A helical minibinder against a minor capsid protein

The surface that the binder covered on this minor capsid protein had two parts. One was a loop and short helix near the amino terminus, and the other was a neighbouring face of beta strands, where valines and aromatic rings lay among basic side chains.

The target sequence was: MNGVKPIPAELLTDGAVLLTPTGSGYLRDNLDSVRIVRVSAITDYTTGRTRDCTELVMYFDCVNSSPSGTEFAAGQSLEYCGETYEVVSAELFAGEDPHHWRVKARKTGGEHI

The starting design, a minibinder of 92 residues, was: SKELKKKAKIFKEIIKDDHEFAELFALILQQMNKKDASELLGFLFKELVDDKEISKKDILEIFNIIMSNSVRATDVFKELMQTDEEFQKFFN

Here is the predicted structure of the unmutated complex.
Amino acid sequence: MNGVKPIPAELLTDGAVLLTPTGSGYLRDNLDSVRIVRVSAITDYTTGRTRDCTELVMYFDCVNSSPSGTEFAAGQSLEYCGETYEVVSAELFAGEDPHHWRVKARKTGGEHI
Amino acid sequence: SKELKKKAKIFKEIIKDDHEFAELFALILQQMNKKDASELLGFLFKELVDDKEISKKDILEIFNIIMSNSVRATDVFKELMQTDEEFQKFFN
């Protein structure tokens, strides 16, 4: 914010649904103008076996993304392209004011290939 | 391509403001085919070098972030070291 411009709208080409647990189900918020990168993954180093898992990294710009004022935390889920990913981390990048969130979410495909 | 040059200019400006955006750039490279990733990384390099306000130390830090976050970027980096003389001279 202090000399750092919002993420340009040209890069915020994606949408998703944020699922926030409640006592009886989920609160659904439609996210618009975000950037989502899907990364297929990766080796399970604890077992020595390769596991298929898919990770999303989502960028939410505090100025250009909607809804305004949305916050993110582990325990939420993201619904993207018909699939659901569990949020494993959410980082707020800020100077004097909030600038953007970087959210990582994971969906594991199984233990064996 | 003209679209990739424009994208590189956009990324140079946001990365200049905050180097952590080099991670977003790397993730985008990871989604691209190798030919387009090579062009985009090459264009970003030229944009960074041509900006007098961006030091060599900053460019090295930016590229360390990129290489740490994309296997595709690492492969493309190796290719540019073999095929682009200016790139090779910069990184030794």

All structures and outcomes described here were computed, and none was tested by experiment.

At the outset, the binder's first helix lay along the target's amino-terminal segment, from Val4 to Leu11. Its second helix crossed the strands, bringing nonpolar side chains to target Ile7, Val37, Val57 and Tyr59 and acidic ones to Arg102 and Lys104. A script chose the mutations, and each variant was built from and compared with the best design so far, the incumbent.

The first variant changed binder isoleucine 14, which rested on target Pro8 from the first helix, to tyrosine. Under this mutation, interaction with the target was predicted to be disfavoured, and the starting design remained the incumbent. The variant could not be placed reliably on the target. A phenol ring may have been too bulky for the space beside the proline.

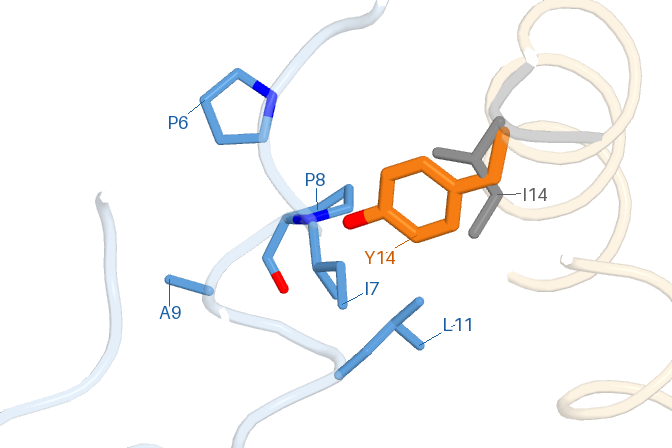
Isoleucine 14 to tyrosine, overlaid on the earlier pose near target Ile7, Pro8 and Leu11, with the old side chain gray, the new one orange and target residues blue. Throughout, dashed lines are the polar contacts of just the one model drawn; the discussion ignores those that don't recur across predictions.

In the binder's second helix, a variant combined phenylalanine 21 to asparagine, leucine 27 to tryptophan and isoleucine 28 to tyrosine. Phe21 had touched target Ile7, His99 and His100, Leu27 had met Val37 and Val57, and Ile28 had lain against Arg35. The binder bearing these mutations was predicted to engage less tightly than the incumbent. No dependable complex emerged, and the effect of lost nonpolar surface could not be separated from that of added bulk.

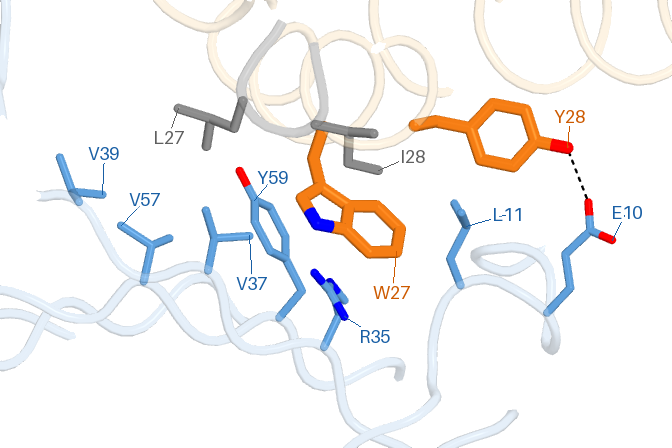
Leucine 27 to tryptophan and isoleucine 28 to tyrosine, with target Arg35, Val37, Val57 and Tyr59.

The next variant changed binder phenylalanine 21, beside target Ile7, His99 and His100, to leucine, and glutamine 31, beside target Val37, to asparagine. Our model estimated that the pair boosted binding, and this became the incumbent. Leu21 kept Ile7 and His100 and exchanged His99 for Tyr59, while Asn31 formed a hydrogen bond to the backbone of target Arg38. Either a better nonpolar fit or the new bond could have been responsible.

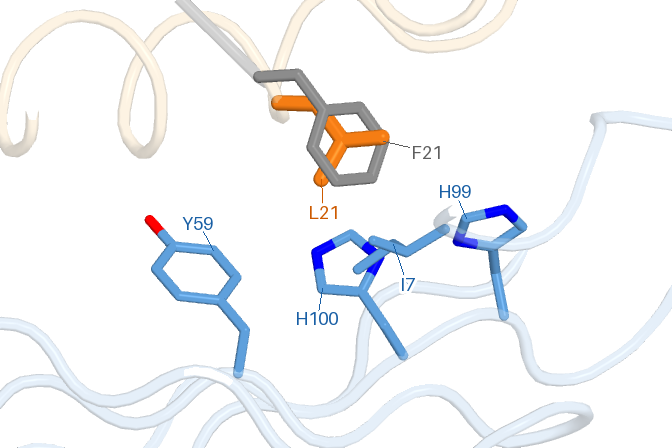
Phenylalanine 21 to leucine, with target Ile7, Tyr59, His99 and His100.

Another variant combined aspartate 18 to glutamate, glutamate 23 to aspartate and leucine 27 to lysine. Binder Asp18 had grazed target Val4, His99 and His100, and Leu27 had covered Val37 and Val57. Binder Glu23 had made salt bridges to target Arg102 and Lys104 and a hydrogen bond to Tyr59. With this trio, predicted binding ended up far worse, and no arrangement could be trusted. The shorter acid may have fallen short of its partners, or lysine may have buried a charge against the valines.

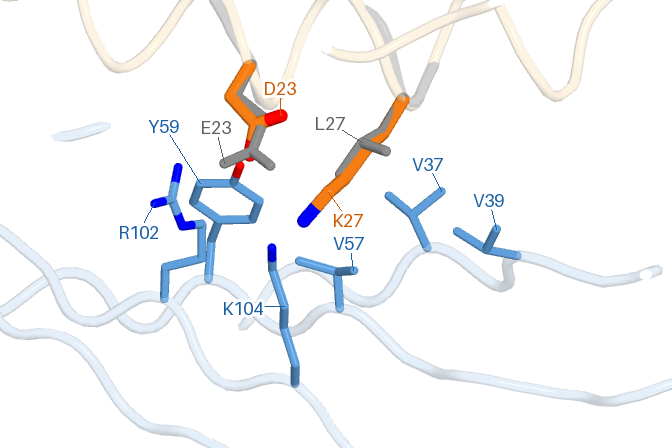
Glutamate 23 to aspartate and leucine 27 to lysine, overlaid on the earlier pose near target Val37, Val57, Arg102 and Lys104.

Binder leucine 27, over target Val37 and Val57, was then changed alone to phenylalanine. Under this variant, interaction was computed to be disfavoured, so leucine stayed. The binding geometry was uncertain, but since both side chains are nonpolar, size or shape probably mattered at this patch.

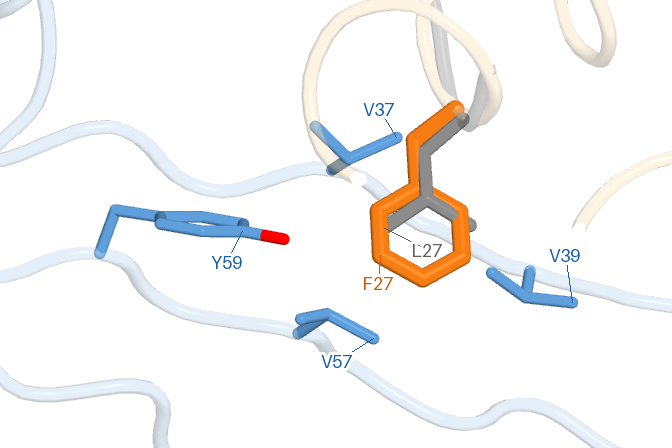
Leucine 27 to phenylalanine, overlaid on the earlier pose near target Val37, Val39, Val57 and Tyr59.

Leucine 21 to asparagine altered the binder residue lodged among target Ile7, Tyr59 and His100. The binder bearing it was expected to engage far less tightly than the incumbent, and the model found no convincing placement. Asparagine is close to leucine in shape, which suggested that the cost lay in putting a polar amide into largely nonpolar surroundings.

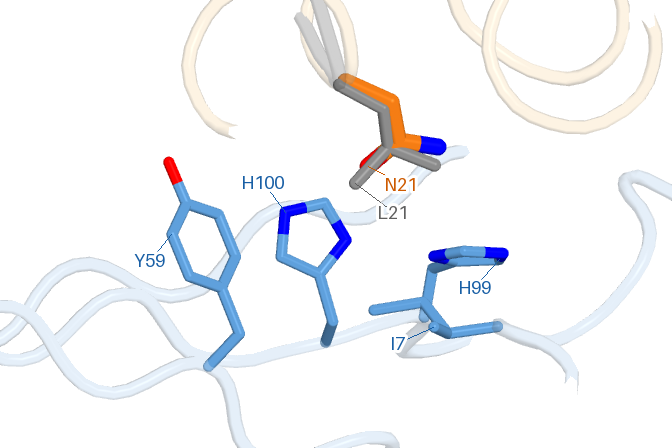
Leucine 21 to asparagine, overlaid on the earlier pose near target Ile7, Tyr59, His99 and His100.

In the binder's first helix, phenylalanine 11, which leaned against target Leu11, was changed to leucine. Our model estimated that this greatly diminished binding, and it gave no reliable complex. The smaller side chain may have failed to reach the target, or the ring may have helped hold the binder's own helices in position.

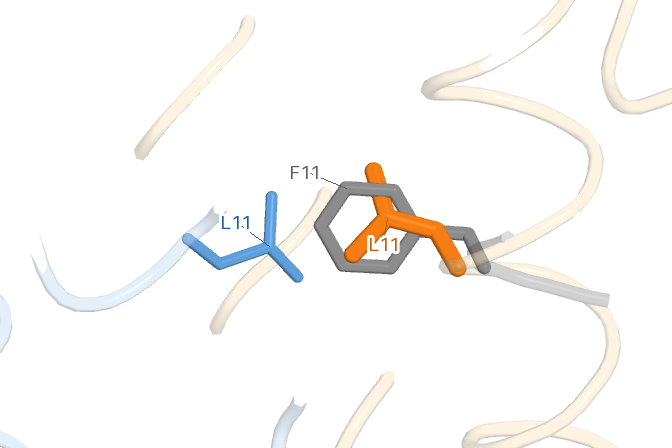
Binder phenylalanine 11 to leucine, with target Leu11.

Aspartate 18 to leucine altered the loop between the binder's first two helices, where the acid had only brushed target Val4, His99 and His100. As for this mutation, the binder ended up with better predicted binding and became the incumbent. Leu18 settled against Val4 and His99. The likely gain came from replacing a charge that made little contact with a side chain able to bury nonpolar surface.

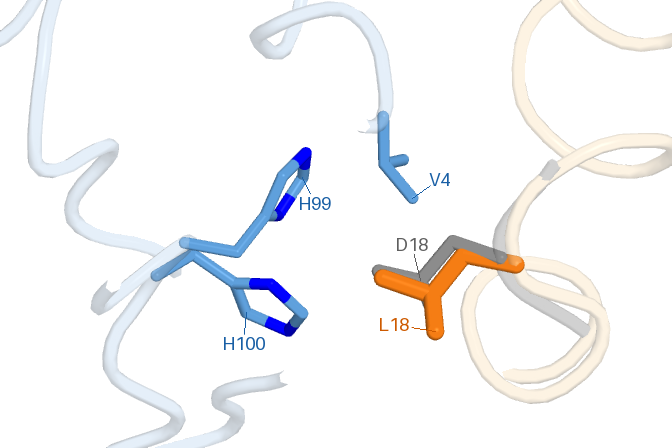
Aspartate 18 to leucine, with target Val4, His99 and His100.

Binder glutamate 20, which lay against target Phe93 and hydrogen bonded to His100, was next changed to aspartate. Under this variant, interaction was predicted to be strongly disfavoured, and the bound arrangement was left in doubt. The charge was unchanged, so the loss of one methylene group may have left the acid poorly positioned, at least with this incumbent's neighbouring residues.

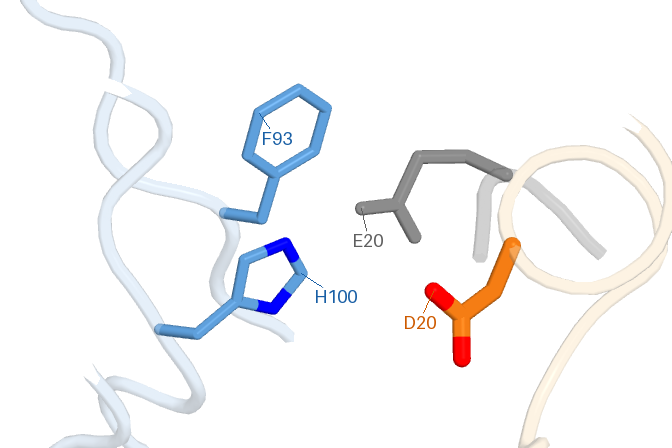
Glutamate 20 to aspartate, overlaid on the earlier pose near target Phe93 and His100.

Aspartate 17 to tyrosine replaced a residue that touched target Val4 from the end of the binder's first helix. The binder bearing it engaged less tightly than the incumbent in the model. Tyr17 retained Val4 and also reached target Gly3, so the contacts did not explain the decline.

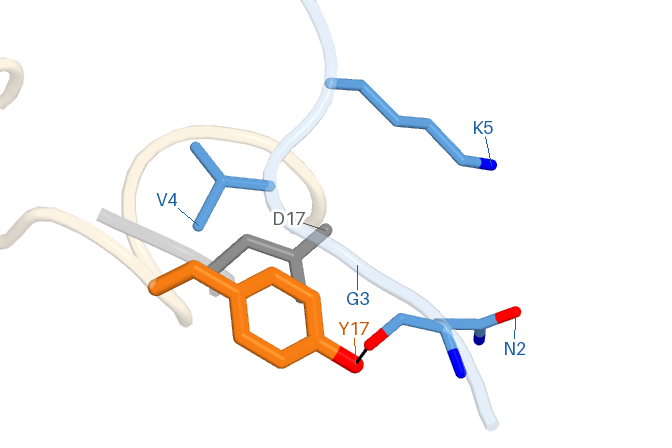
Aspartate 17 to tyrosine, with target Asn2, Gly3, Val4 and Lys5.

A further variant paired glutamate 20 to aspartate with leucine 21 to glutamine. The binder's glutamate had met target Phe93 and His100, and its leucine Ile7, Tyr59 and His100. Our model estimated that the pair sharply diminished binding, with no trustworthy placement. Asp20 alone had already been costly in this incumbent, so the share owed to the polar glutamine was unknown.

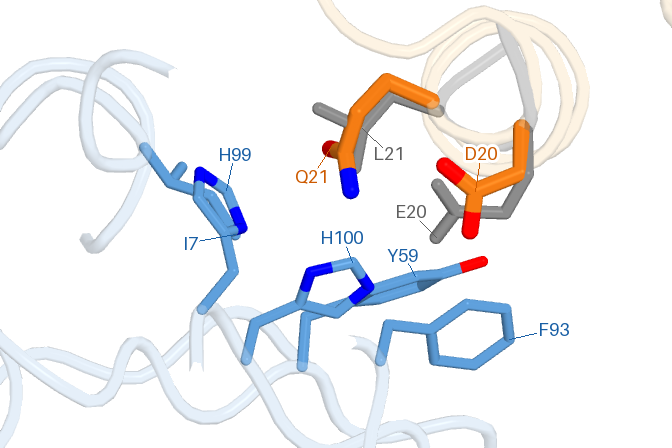
Glutamate 20 to aspartate and leucine 21 to glutamine, with target Ile7, Tyr59, Phe93 and His100.

The next variant combined isoleucine 10 to leucine, leucine 18 to glutamine and glutamate 20 to aspartate. Binder Ile10 had touched target Glu10 and Leu11, Leu18 had touched Val4 and His99, and Glu20 had met Phe93 and His100. With this trio, predicted binding ended up better, and all three mutations passed into the incumbent.

Binder Leu10 now rested on target Pro8, Gln18 lay against His99 and His100, and the unchanged Ile14 gained contact with Ile7. Asp20 preserved both the Phe93 contact and the hydrogen bond to His100. A small shift in how the binder sat may have accommodated the aspartate that had been harmful alone, although no single mutation could be credited.

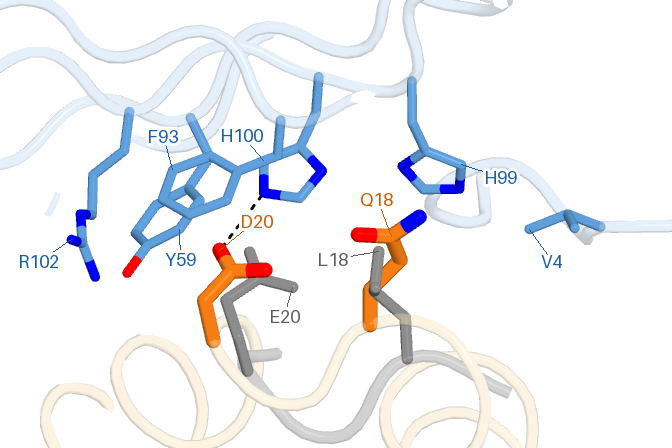
Glutamate 20 to aspartate and leucine 18 to glutamine, with target Val4, Phe93, His99 and His100.

Binder aspartate 17, still against target Val4, was changed to tyrosine in this new background. Interaction was again predicted to be disfavoured, and the ring again touched target Gly3 and Val4. The repetition suggested that aspartate offered something beyond contact area, perhaps a negative charge suited to a target surface rich in basic residues.

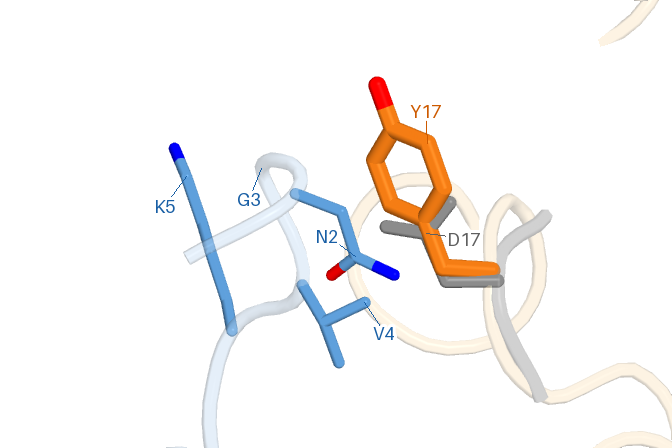
Aspartate 17 to tyrosine, beside target Asn2, Gly3, Val4 and Lys5.

Leucine 24 to isoleucine altered a binder residue that lay against target Arg35 and Tyr59 and hydrogen bonded through its backbone to that tyrosine. The binder bearing it was predicted to engage far less tightly than the incumbent. Ile24 kept both neighbours but lost the backbone bond. Binder Glu23 gained a hydrogen bond to target Tyr59 but lost its salt bridge to Lys104, while binder Glu13 and Ile14 parted from target Lys5 and Ile7, respectively. Branching close to the backbone may have displaced the helix enough to disturb distant contacts.

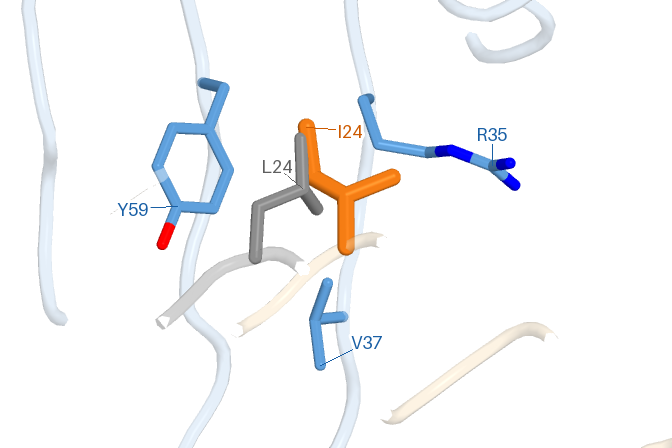
Leucine 24 to isoleucine, with target Arg35, Val37 and Tyr59.

Binder leucine 27, which spanned target Val37 and Val57, was then changed to aspartate. Our model estimated that this greatly diminished binding. Asp27 reached only Val37, binder Ile14 lost target Ile7, and binder Glu23 lost its salt bridge to Lys104. A short, charged side chain was presumably a poor cover for the valines, which offered nothing to replace its bonds to water.

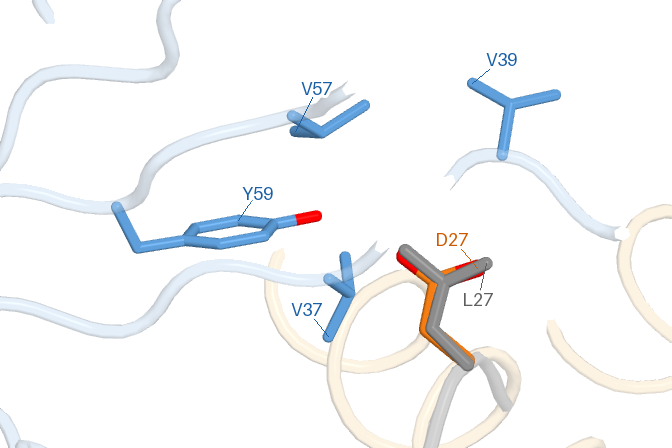
Leucine 27 to aspartate, with target Val37, Val39, Val57 and Tyr59.

Another variant combined leucine 10 to isoleucine, glutamate 23 to leucine and leucine 24 to glutamine. Binder Leu10 had touched target Pro8, Glu23 had paired with Arg102 and Lys104, and Leu24 had met Arg35 and Tyr59. As for this set, computed binding ended up far worse, and the complex was poorly defined. Removing the acid and making position 24 polar were both plausible causes, but neither was isolated.

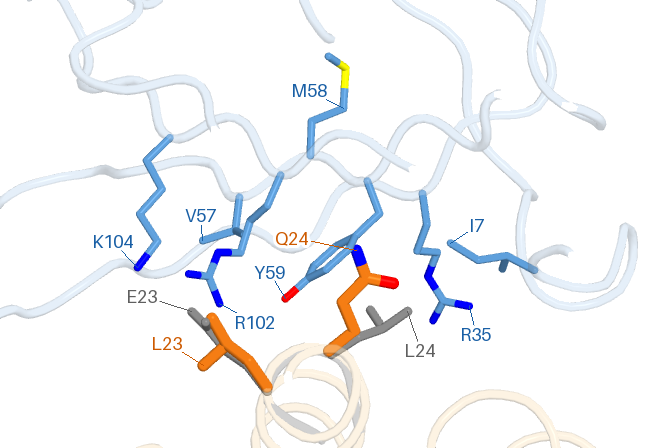
Glutamate 23 to leucine and leucine 24 to glutamine, overlaid on the earlier pose near target Arg35, Tyr59, Arg102 and Lys104.

Isoleucine 14 to valine was then paired with aspartate 17 to tyrosine. The binder's isoleucine had touched target Ile7 and Pro8, and its aspartate Val4. Under this variant, interaction was predicted to be disfavoured. Val14 kept both partners, Tyr17 touched target Gly3 and Val4, and binder Glu23 gained a hydrogen bond to target Tyr59. These contacts did not account for the loss, though Tyr17 alone had also lowered predicted binding.

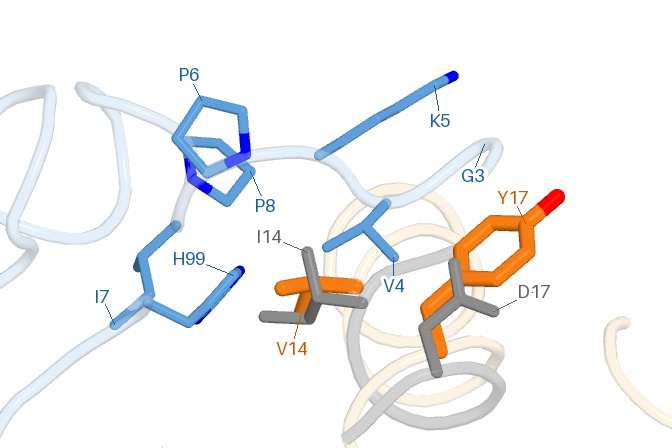
Isoleucine 14 to valine and aspartate 17 to tyrosine, with target Gly3, Val4, Ile7 and Pro8.

A further variant joined isoleucine 14 to valine with aspartate 20 to leucine and isoleucine 28 to aspartate. Binder Ile14 had met target Ile7 and Pro8, Asp20 had met Phe93 and His100, and Ile28 had lain along Arg35. The binder bearing all three was modelled as engaging far less tightly than the incumbent. Val14 lost Ile7, Leu20 kept Phe93 but lost the hydrogen bond to His100, and Asp28 formed a salt bridge with Arg35.

Elsewhere, binder Leu10 gained target Leu11 and Glu23 bonded to Tyr59, but binder Glu13, Gln18 and Glu23 lost target Lys5, His99 and Lys104, respectively. The scattered losses apparently outweighed the gains.

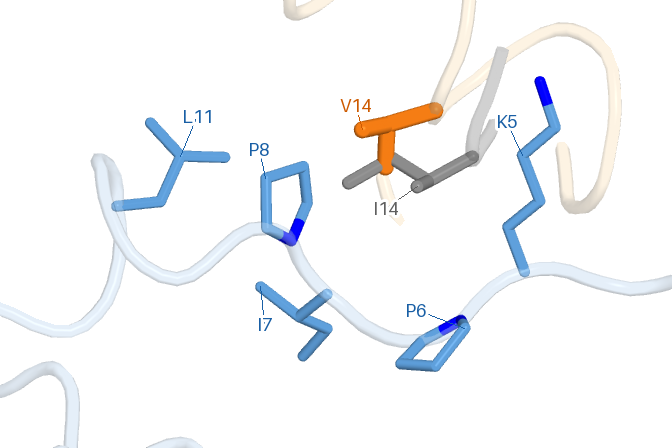
Isoleucine 14 to valine, with target Lys5, Ile7, Pro8 and Leu11.

Binder leucine 21, still among target Ile7, Tyr59 and His100, was changed to glutamate. Our model estimated that this severely diminished binding, and it could not seat the variant with any certainty. As with asparagine, the probable cost was that of stripping water from a polar group, here a charged one, at a site suited to hydrocarbon.

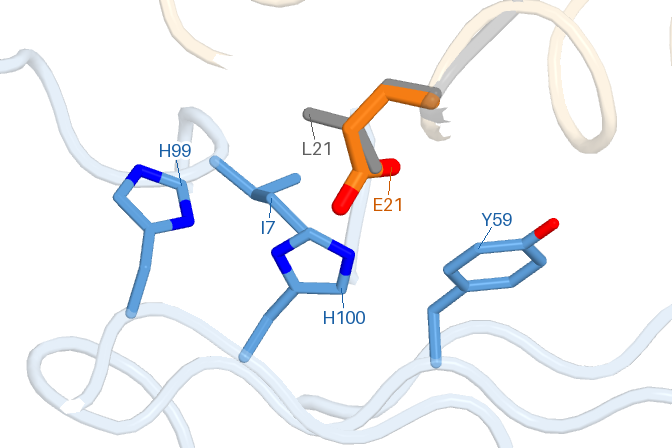
Leucine 21 to glutamate, overlaid on the earlier pose near target Ile7, Tyr59, His99 and His100.

The best design overall was the surviving incumbent, whose sequence was: SKELKKKAKLFKEIIKDQHDLAELFALILQNMNKKDASELLGFLFKELVDDKEISKKDILEIFNIIMSNSVRATDVFKELMQTDEEFQKFFN

It carried isoleucine 10 to leucine, aspartate 18 to glutamine (by way of leucine), glutamate 20 to aspartate, phenylalanine 21 to leucine and glutamine 31 to asparagine. It was predicted to bind far better than the starting design, and its interface was modelled with confidence.

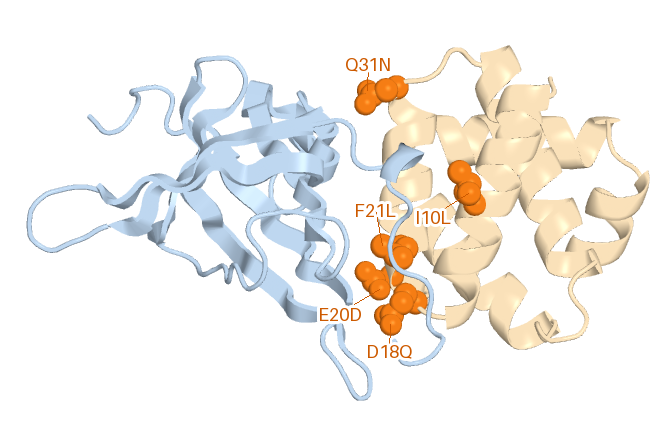
The whole final complex, with the target pale blue, the binder pale orange and the side chains that differ from the start as orange spheres.

Taken together, the predictions favoured a nonpolar centre on the binder's second helix: Leu21 against target Ile7, Tyr59 and His100, Leu24 against Arg35 and Tyr59, and Leu27 over Val37 and Val57, with Ile28 beside Arg35. On the first helix they favoured Phe11 against target Leu11 and Ile14 against Ile7 and Pro8, accompanied by Leu10 at Pro8. The hydrogen bond first made by binder Asn31 was absent from the final interface, so its value remained uncertain.

Around this centre, the favoured design placed acids against the target's basic residues, with Glu23 at Arg102 and Lys104 and Glu13 at Lys5, although neither was tested alone. It also kept an acid at binder position 20 to bond with target His100, and the suitable length of that acid depended on the accompanying mutations. At binder position 18, the better designs had uncharged leucine or glutamine against target His99.

The predictions argued against polar or charged side chains at binder positions 21 and 27, against the aromatic rings tried at 14, 17 and 27, against shrinking Phe11 to leucine, and against branching near the backbone at 24. They favoured closely fitted nonpolar side chains bordered by well-placed acids, and an added contact alone was no assurance of improvement.